# An antibody Fv against mRNA interferase HicA

The target is mRNA interferase HicA from Actinomycetes.

Target sequence: MKLDKLIRTLRKIAKSHGAELVLVRHGASHDVVRLGTVQFTIPRHREINERTAKAIIRIAEGACR

Starting design, heavy then light chain: VH: EVQLQQSGAELVRPGSSVKISCKGSGYTFTDYLFNWVKQRPGQGLEWIGQIYLGDGDINYNGKFKGKATLTADKSSSTAYMQLSSLTSEDSAVYFCASTDNNYGGVLVFWGQGTSVTVSS VL: DIVLTQSPASLTVSLGQRATISCRASESVSRPYTNNLHWYQQKPGQPPKLLIYRVSRLASGIPARFSGSGSRTDFTLTINPVEADDVATYYCQQAFSVPYTFGGGTKLEIK

This is the structural model for those sequences.
Amino acid sequence: MKLDKLIRTLRKIAKSHGAELVLVRHGASHDVVRLGTVQFTIPRHREINERTAKAIIRIAEGACR
Amino acid sequence: EVQLQQSGAELVRPGSSVKISCKGSGYTFTDYLFNWVKQRPGQGLEWIGQIYLGDGDINYNGKFKGKATLTADKSSSTAYMQLSSLTSEDSAVYFCASTDNNYGGVLVFWGQGTSVTVSS
Amino acid sequence: DIVLTQSPASLTVSLGQRATISCRASESVSRPYTNNLHWYQQKPGQPPKLLIYRVSRLASGIPARFSGSGSRTDFTLTINPVEADDVATYYCQQAFSVPYTFGGGTKLEIK
Repeated sequence: MKLDKLIRTLRKIAKSHGAELVLVRHGASHDVVRLGTVQFTIPRHREINERTAKAIIRIAEGACR
Repeated sequence: EVQLQQSGAELVRPGSSVKISCKGSGYTFTDYLFNWVKQRPGQGLEWIGQIYLGDGDINYNGKFKGKATLTADKSSSTAYMQLSSLTSEDSAVYFCASTDNNYGGVLVFWGQGTSVTVSS
Repeated sequence: DIVLTQSPASLTVSLGQRATISCRASESVSRPYTNNLHWYQQKPGQPPKLLIYRVSRLASGIPARFSGSGSRTDFTLTINPVEADDVATYYCQQAFSVPYTFGGGTKLEIK
């Protein structure tokens, strides 16, 4: 999955729950983000492994609960 | 009350080094991102870099690599910036600023500034 | 590096009028994340003070006469109505990519 698509998916999840995907800080090879009260990381690569992308989406869906 | 307290003004000679401190108080600093900003007299703001107290991770503005060195002491909630090989171009007010988790990477809290004057 | 160009460099308005300050980014600051464009106020001898974060969100304690708008590369800070306490220099700042960068500033004065 492309990074742009992953982030658009996460922003759509956030918007549908009245929340915002916030960039907290830049790490060496990843970004630290927050959705609601949940903080997690997104790899800074043009292409994201599908298993990793699904795990991140699952975290974001759980953060909105 | 949240506060960032910076060390006092510095008058130094060309070629020397100076180390500025920024101590946070009034909330938990274990996961805070400290930023450093330069402002020359009558000039705008220039971002130097940032250090994350949680793990010591650092990002520098490439213009300040070799000039500025960022460190932190997590146990005292204090961030440090050392400026080396000082020239008149380094004469400025230096601010520390930190983020709040609710705001993300936004510079919410600002120290009072530390004036550094390099004179020959 | 993302260059932020503010205009005008200085602005003089009458009390009670509207002040509009522009900030243009050399690249989009809204992709791939949310808009990471912020506004600060600075008075002489003081540190900067956060006014508006992520384009349009009002910081705690900031009066509603300050507002922000824009997207991608074009952003606006609006002060309406302008009051005497608003005499200051205003800066936009992006936190989308390292290095973080500031606009050159806009000095607001009252007639």

Everything below is computed, not measured: the interfaces are models, and the effects on binding are predictions made by scoring those models. Residues are numbered sequentially along each chain.

## CDR-H1, CDR-H2 and CDR-L1 around the target strands

The first variant carries heavy p.Tyr52Phe + light p.Arg31Ile. The predicted effect is neutral, so the starting design remains the best design so far. Heavy Tyr52, in CDR-H2, lies against target Arg25, and Phe52 does the same, which suggests that the ring matters more than the hydroxyl. Light Arg31, in CDR-L1, only grazes target Asp4, and Ile31 has no lasting contact. A backbone hydrogen bond between heavy Gly105 and target Leu23 also disappears, without a visible penalty.

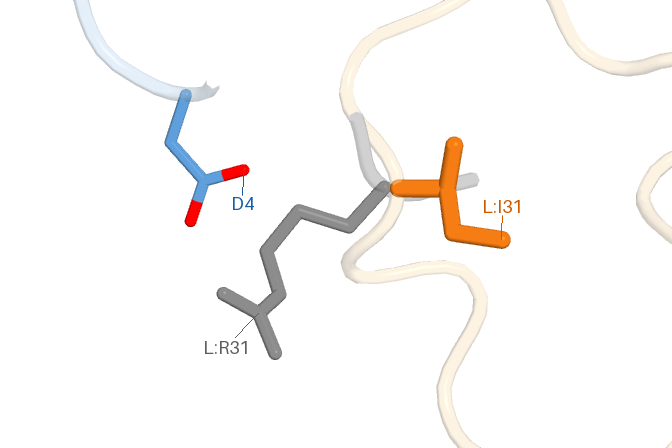
Close-up of light p.Arg31Ile near target Asp4, with the old side chain in gray, the new one in orange and the target's residues in blue. These views use one predicted model apiece and draw its polar contacts as dashes; some don't hold up in repeat predictions, and the text doesn't count them.

Next comes heavy p.Asn102Asp + heavy p.Gly105Arg, both in CDR-H3. This variant scores far below the best design so far and is dropped. In the parent, the backbones of Asn102 and Gly105 hydrogen-bond to target Arg34 and Leu23. The variant's own interface is not modelled reliably, so its contacts cannot be read. A long, charged Arg105 probably suits the apolar side chains of target Leu23 and Val24 poorly, but the share of each edit is unknown.

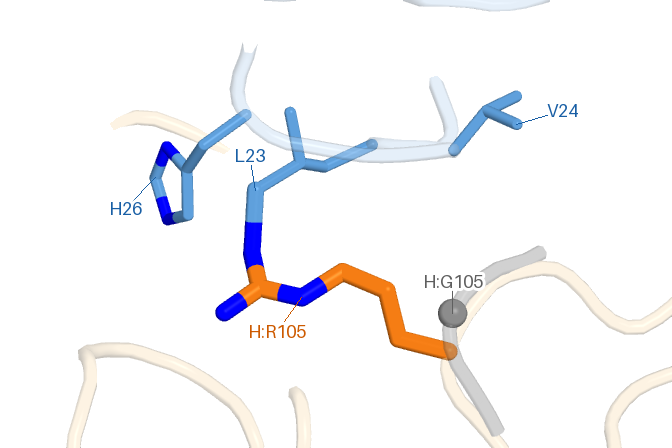
Close-up of heavy p.Gly105Arg near target Leu23, Val24 and His26.

Heavy p.Asp57Leu + light p.Tyr33Asp follows, and it is computed to be strongly unfavorable, so neither edit is kept. Heavy Asp57, in CDR-H2, forms a salt bridge with target Arg25, which leucine cannot do. Light Tyr33, in CDR-L1, covers target Ile7, Leu21, Leu23 and Val33 and hydrogen-bonds to Asp31. Again the model gives no dependable placement. The likeliest reading is that each edit puts the wrong polarity in its place, though the pair cannot be split.

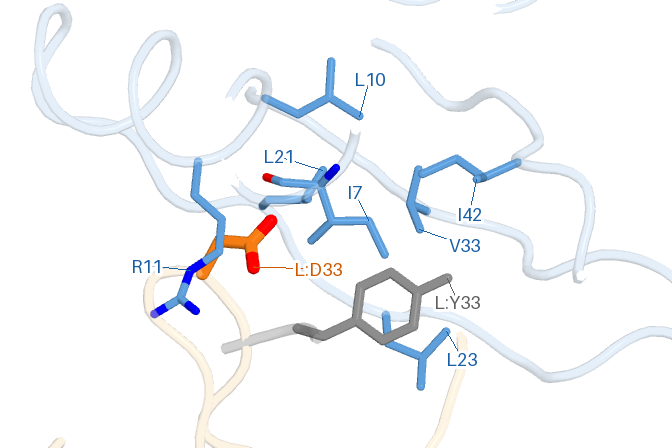
Close-up of light p.Tyr33Asp, laid onto the earlier design's pose, with target Ile7, Leu10, Arg11, Leu21, Leu23, Val33 and Ile42.

In heavy p.Gln50Leu + heavy p.Asn102Pro, one edit is in CDR-H2 and the other in CDR-H3. It is a much poorer predicted binder than the best design so far, which stands unchanged. Gln50 comes only marginally close to target His26, whereas the backbone of Asn102 hydrogen-bonds to target Arg34. The new interface is too uncertain to interpret. Proline's rigidity may disturb the loop at 102, but this variant does not isolate it.

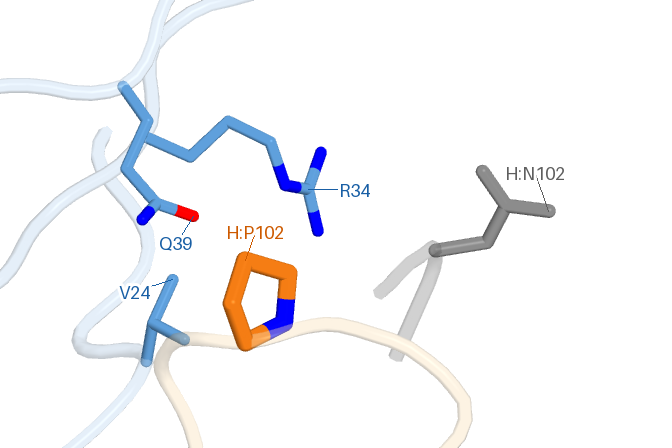
Close-up of heavy p.Asn102Pro, laid onto the earlier design's pose, with target Val24, Arg34 and Gln39.

## CDR-H3 and CDR-L3 over Arg34 and His26

Proline appears one position earlier in heavy p.Asn101Pro + light p.Phe96Ala. The pair is predicted to be beneficial, and both edits are carried forward. Heavy residue 101 keeps its backbone hydrogen bond to target Arg34, and light residue 96, in CDR-L3, keeps its own to target His26. Since backbone atoms make both bonds, the original side chains are probably dispensable. Light Arg54 loses its packing on target Glu20, so the contacts do not show where the gain comes from.

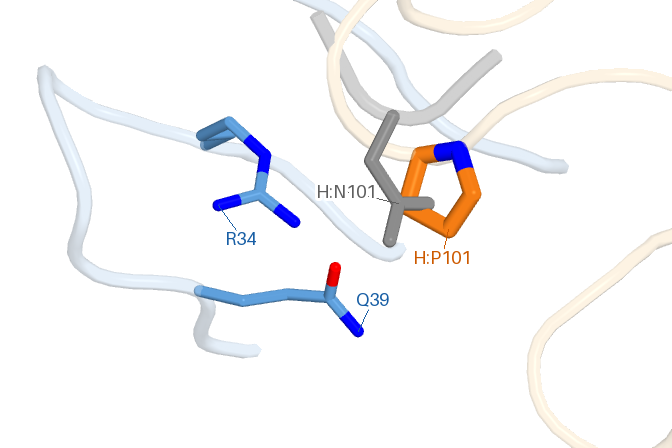
Close-up of heavy p.Asn101Pro near target Arg34 and Gln39.

Two conservative light-chain edits come next: p.Asn36Gln + p.Val98Ile. Together they score above the best design so far and become part of it. Gln36, one carbon longer than asparagine, now rests on target Leu23, while Ile98 still covers target His26. Slightly larger side chains may simply fill these places better. Elsewhere, light Arg31 gains a salt bridge with target Asp4, light Tyr100 a hydrogen bond to His26, and the heavy Gly105 backbone a bond to Val24. In exchange, light Arg54 loses its salt bridge with Glu20, light Thr34 its hydrogen bond to Glu20, and light Tyr33 its contact with Ile42.

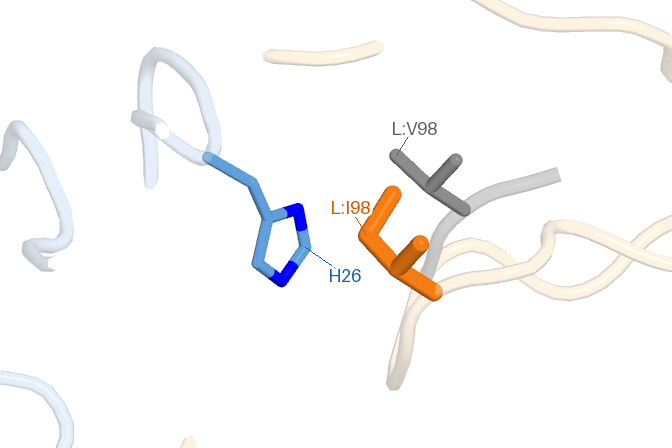
Close-up of light p.Val98Ile near target His26.

Heavy p.Gly104Tyr + light p.Tyr100Phe brings an aromatic ring into CDR-H3 and removes a hydroxyl from CDR-L3. The predicted effect is strongly negative, and the best design so far is retained. Heavy Tyr104 gains a good deal: packing on target Leu23, Val24, Arg25 and His26, and hydrogen bonds to His26. But the backbone bonds of heavy Pro101 to Arg34 and of heavy Gly105 to Leu23 and Val24 vanish, and light Phe100 cannot make the hydrogen bond to His26 that Tyr100 made. The bulk at 104 probably shifts the loop, costing more than the new contacts return.

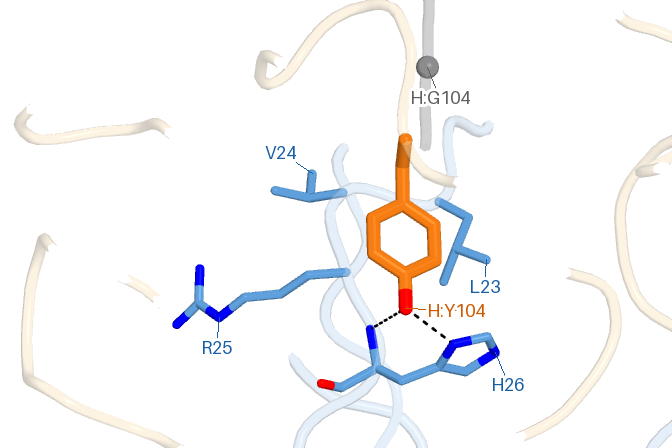
Close-up of heavy p.Gly104Tyr, with the old binder laid onto the new pose, near target Leu23, Val24, Arg25 and His26.

Heavy p.Tyr52Gln + light p.Ile98Gln places the same polar side chain on both chains. It is a far poorer predicted binder and goes no further. On paper, little is missing: Gln52 still touches target Arg25 and adds a hydrogen bond, Gln98 still touches target His26, and light Arg54 regains its salt bridge with Glu20. The listed contacts therefore do not explain the drop. Losing an aromatic ring and an apolar side chain is a plausible cause.

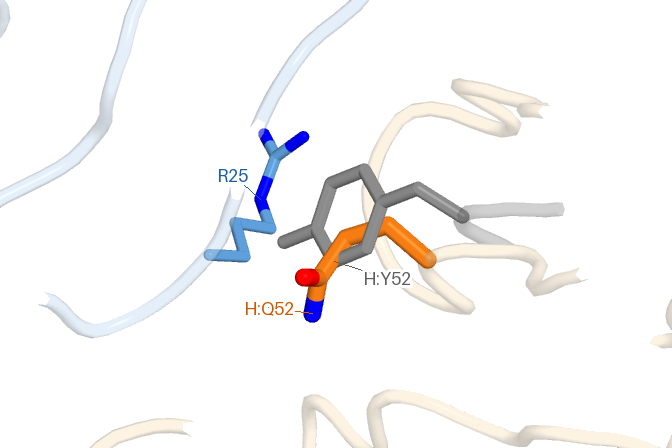
Close-up of heavy p.Tyr52Gln near target Arg25.

## CDR-L1 over the apolar patch

Light p.Arg31Lys + light p.Tyr33Arg alters two neighbors in CDR-L1. It is computed to be very unfavorable, and the best design so far does not change. Arg31 pairs with target Asp4, and lysine would keep that charge. Tyr33 lies on target Ile7, Leu23 and Val33 and hydrogen-bonds to Asp31. With no trustworthy model of the variant, the reason is a guess: a charged Arg33 is a poor replacement for an aromatic ring on apolar residues.

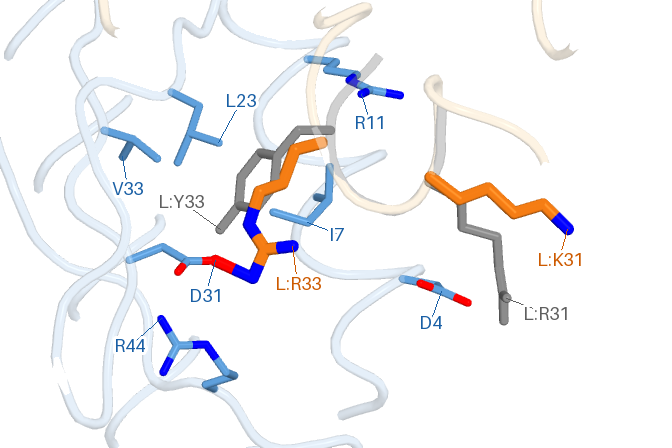
Close-up of light p.Arg31Lys + p.Tyr33Arg near target Asp4, Ile7, Arg11, Leu23, Asp31, Val33 and Arg44.

The same Tyr33 edit returns in light p.Tyr33Arg + light p.Tyr100Arg. This too ranks far below the best design so far and is set aside. Besides the Tyr33 contacts, the parent has a hydrogen bond from Tyr100, in CDR-L3, to target His26. The variant's pose is again unreliable. Two aromatic side chains give way to two positive charges, which probably suits neither site, but the damage cannot be divided between them.

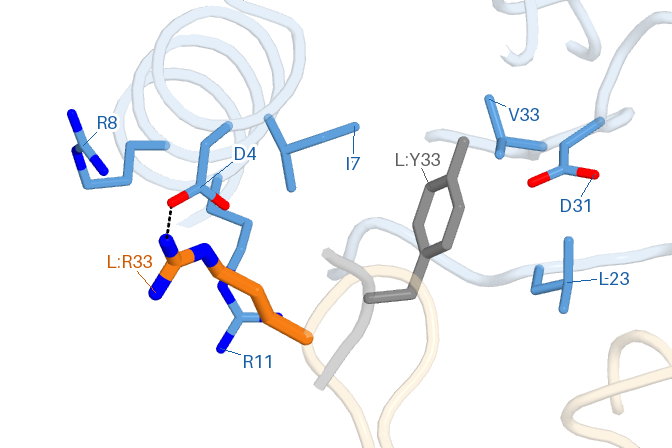
Close-up of light p.Tyr33Arg near target Asp4, Ile7, Arg8, Arg11, Leu23, Asp31 and Val33.

## CDR-H3 along Leu23, Val24 and Arg25

Heavy p.Gly104Arg + light p.Tyr100Leu is predicted to be highly deleterious, and neither edit survives. Heavy Arg104 reaches target Val22 and Arg34, where two positive charges sit close together and probably repel each other. The backbone bonds of heavy Pro101 to Arg34 and heavy Gly105 to Leu23 are lost. Light Leu100 cannot replace the tyrosine's hydrogen bond to His26, although the backbone of light Ala95 gains one.

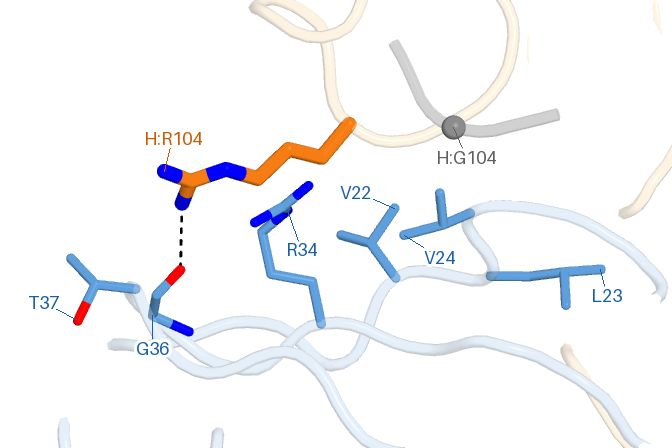
Close-up of heavy p.Gly104Arg near target Val22, Leu23, Val24, Arg34, Gly36 and Thr37.

One position along, heavy p.Gly105Val joins light p.Arg31Tyr. This variant is a better predicted binder and takes over as the best design so far, with both edits. Val105 keeps the backbone hydrogen bond to target Leu23, loses the one to Val24, and packs on Leu23, Val24 and Arg25. Light Tyr31 trades the salt bridge with Asp4 for packing on Leu23 and Asp31 and a hydrogen bond to Asp31. Light Arg54 also pairs with Glu20 again. Added apolar and aromatic surface against the strands is the likely benefit, with credit shared.

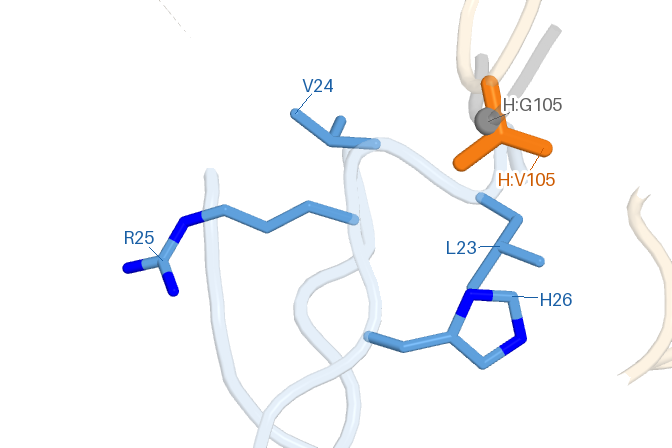
Close-up of heavy p.Gly105Val near target Leu23, Val24, Arg25 and His26.

## The light chain beside the helix, and the Glu20 and His26 edges

Light p.Pro32Phe + light p.Ala96Val enlarges one residue in CDR-L1 and one in CDR-L3. It scores far below the best design so far and is not adopted. Phe32 keeps target Ile7, swaps Leu21 for Leu3, and gains a backbone hydrogen bond to Arg11; light Thr34 also bonds to Arg11, and Val96 keeps its backbone bond to His26. Nothing in these contacts accounts for the loss. Crowding by the larger Phe32 is possible.

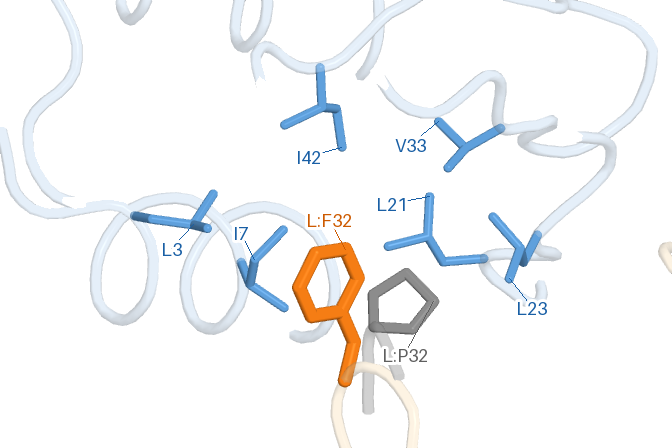
Close-up of light p.Pro32Phe near target Leu3, Ile7, Leu21, Leu23, Val33 and Ile42.

Heavy p.Asn59Gly + light p.Arg54Leu removes a polar side chain from each CDR2. The result is a poorer predicted binder, by a plain margin rather than a large one, so both original residues stay. Asn59 had hydrogen-bonded to the backbone of target His26, and Arg54 had formed a salt bridge with target Glu20; the replacements can do neither. Heavy Gln50 picks up a bond to the His26 backbone, but this seems not to compensate.

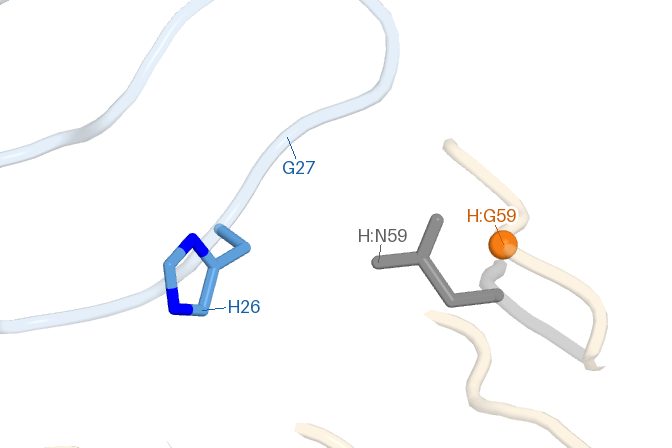
Close-up of heavy p.Asn59Gly near target His26 and Gly27.

Heavy p.Tyr52Phe + light p.Tyr33Asp combines two edits already met in other pairings. It is predicted to be deleterious, again plainly rather than severely, and is left behind. Heavy Phe52 still covers target Arg25. Light Asp33 keeps its contacts with Arg11 and Leu21 but no longer touches Ile7. Because Tyr52Phe was part of a neutral pair earlier, suspicion falls on the small, charged Asp33, though that pair was made in a different background.

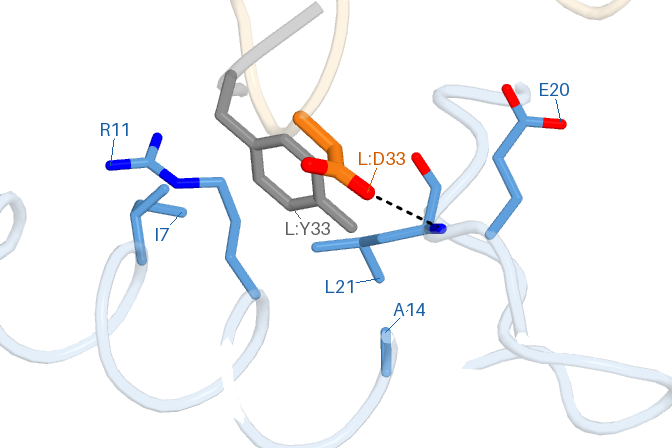
Close-up of light p.Tyr33Asp near target Ile7, Arg11, Ala14, Glu20 and Leu21.

## CDR-L3 and its neighbors at His26

Light p.Ser97Asp + light p.Tyr100Arg puts opposite charges into CDR-L3. The predicted effect is strongly negative, and the best design so far holds. Arg100 still hydrogen-bonds to target His26 but no longer packs on it, and Asp97 is as marginal there as Ser97 was. Heavy Asn59 also loses its bond to the His26 backbone. Loss of the aromatic ring is a reasonable explanation, not an isolated one.

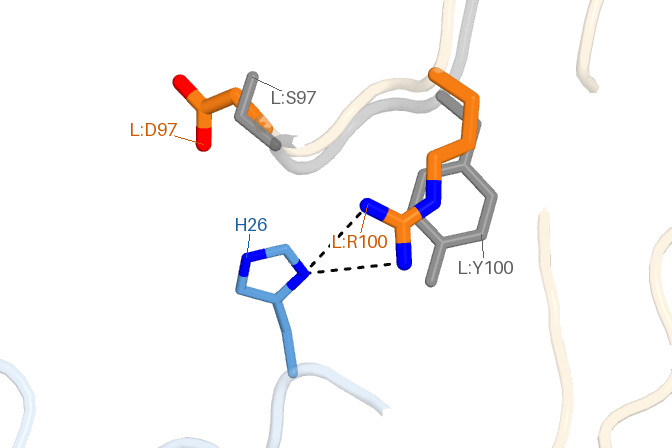
Close-up of light p.Ser97Asp + p.Tyr100Arg near target His26.

Heavy p.Gly104Asp + light p.Tyr100Ser is also computed to be far worse and is rejected. Heavy Asp104 gains packing on target Val22, an apolar partner for a charged side chain. Light Ser100 is too short to keep either the packing on His26 or the hydrogen bond to it, which is probably a large part of the cost.

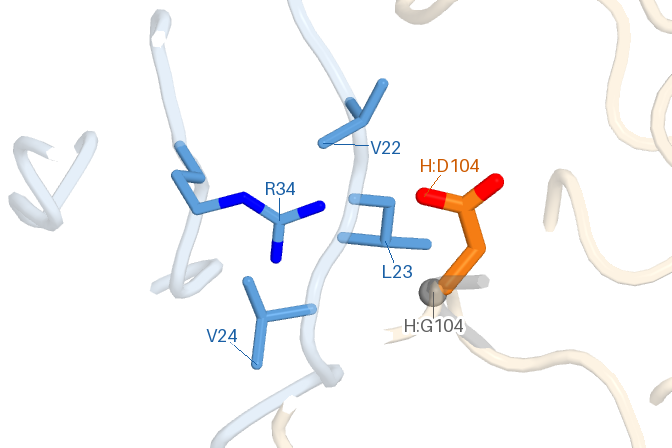
Close-up of heavy p.Gly104Asp near target Val22, Leu23, Val24 and Arg34.

Heavy p.Leu33Phe + light p.Ala95Val enlarges two apolar residues, one in CDR-H1 and one in CDR-L3. It ranks far below the best design so far, which is left as it was. Phe33 still packs on target Arg25, and the backbone of Val95 gains a hydrogen bond to His26, but light Tyr100 loses its own. That loss explains the result only in part; the added bulk may be poorly accommodated.

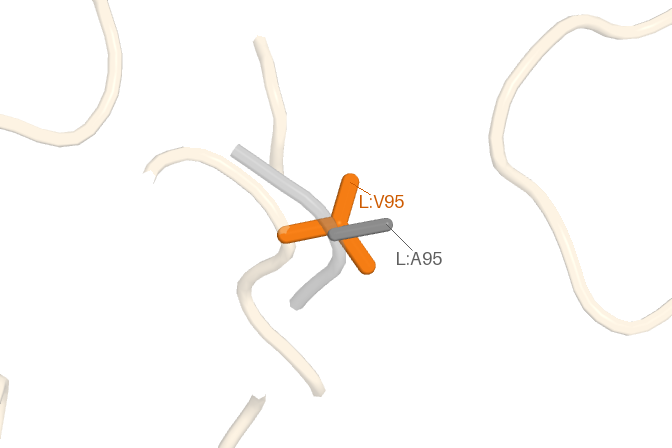
Close-up of light p.Ala95Val, where no target residue is close enough to be drawn.

The overall best is therefore the design with heavy p.Asn101Pro + p.Gly105Val and light p.Arg31Tyr + p.Asn36Gln + p.Phe96Ala + p.Val98Ile. It is predicted to bind far better than the starting design, on an interface modelled with moderate confidence.

Final design, heavy then light chain: VH: EVQLQQSGAELVRPGSSVKISCKGSGYTFTDYLFNWVKQRPGQGLEWIGQIYLGDGDINYNGKFKGKATLTADKSSSTAYMQLSSLTSEDSAVYFCASTDPNYGVVLVFWGQGTSVTVSS VL: DIVLTQSPASLTVSLGQRATISCRASESVSYPYTNQLHWYQQKPGQPPKLLIYRVSRLASGIPARFSGSGSRTDFTLTINPVEADDVATYYCQQAASIPYTFGGGTKLEIK

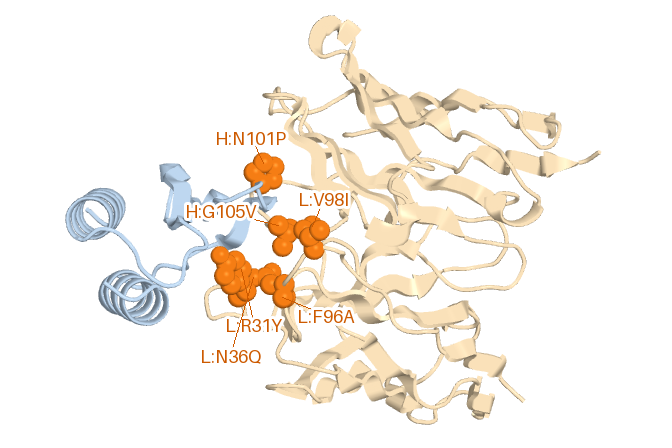
The whole final complex, with the target in pale blue, the binder in pale orange, and the side chains that differ from the start as orange spheres.

## What this target wants from a binder

Every variant here changes two residues at once, so these lessons are what the predictions favor, not proven single effects.

Target Arg25 wants a negative charge and an aromatic or apolar cover. Heavy Asp57 supplies the first; heavy Tyr52 and Leu33 supply the second. Phenylalanine looks tolerable at 52, glutamine does not.

Along target Leu23 and Val24, the predictions favor a compact apolar residue at heavy 105, where valine does well and arginine fares badly. Heavy 104 is best left as glycine: tyrosine, arginine and aspartate all accompany large losses, though always alongside a change at light 100. Proline suits heavy 101 but not, it seems, heavy 102, where asparagine is the safer choice.

The patch around target Ile7 and Leu21 favors tyrosine at light 33; aspartate and arginine there always come with a loss. Nearby, tyrosine at light 31 and glutamine at light 36 belong to the improved designs, and proline at light 32 is better kept.

Target His26 favors tyrosine at light 100, which can both pack and hydrogen-bond. Phenylalanine, leucine, serine and arginine all appear in much poorer variants. Isoleucine at light 98 and alanine at light 96 complete this side, and heavy Asn59 reaches the His26 backbone.

Target Glu20 calls for positive charge, from light Arg54 and Arg57. The Arg54 salt bridge looks helpful but not indispensable, since one improved design lacks it; Arg57 is never varied.

Above all, avoid charge on the apolar patch, extra positive charge beside Arg34, and bulk in the tight part of CDR-H3. New contacts alone are a poor guide: several variants gain them and are still predicted to bind far worse.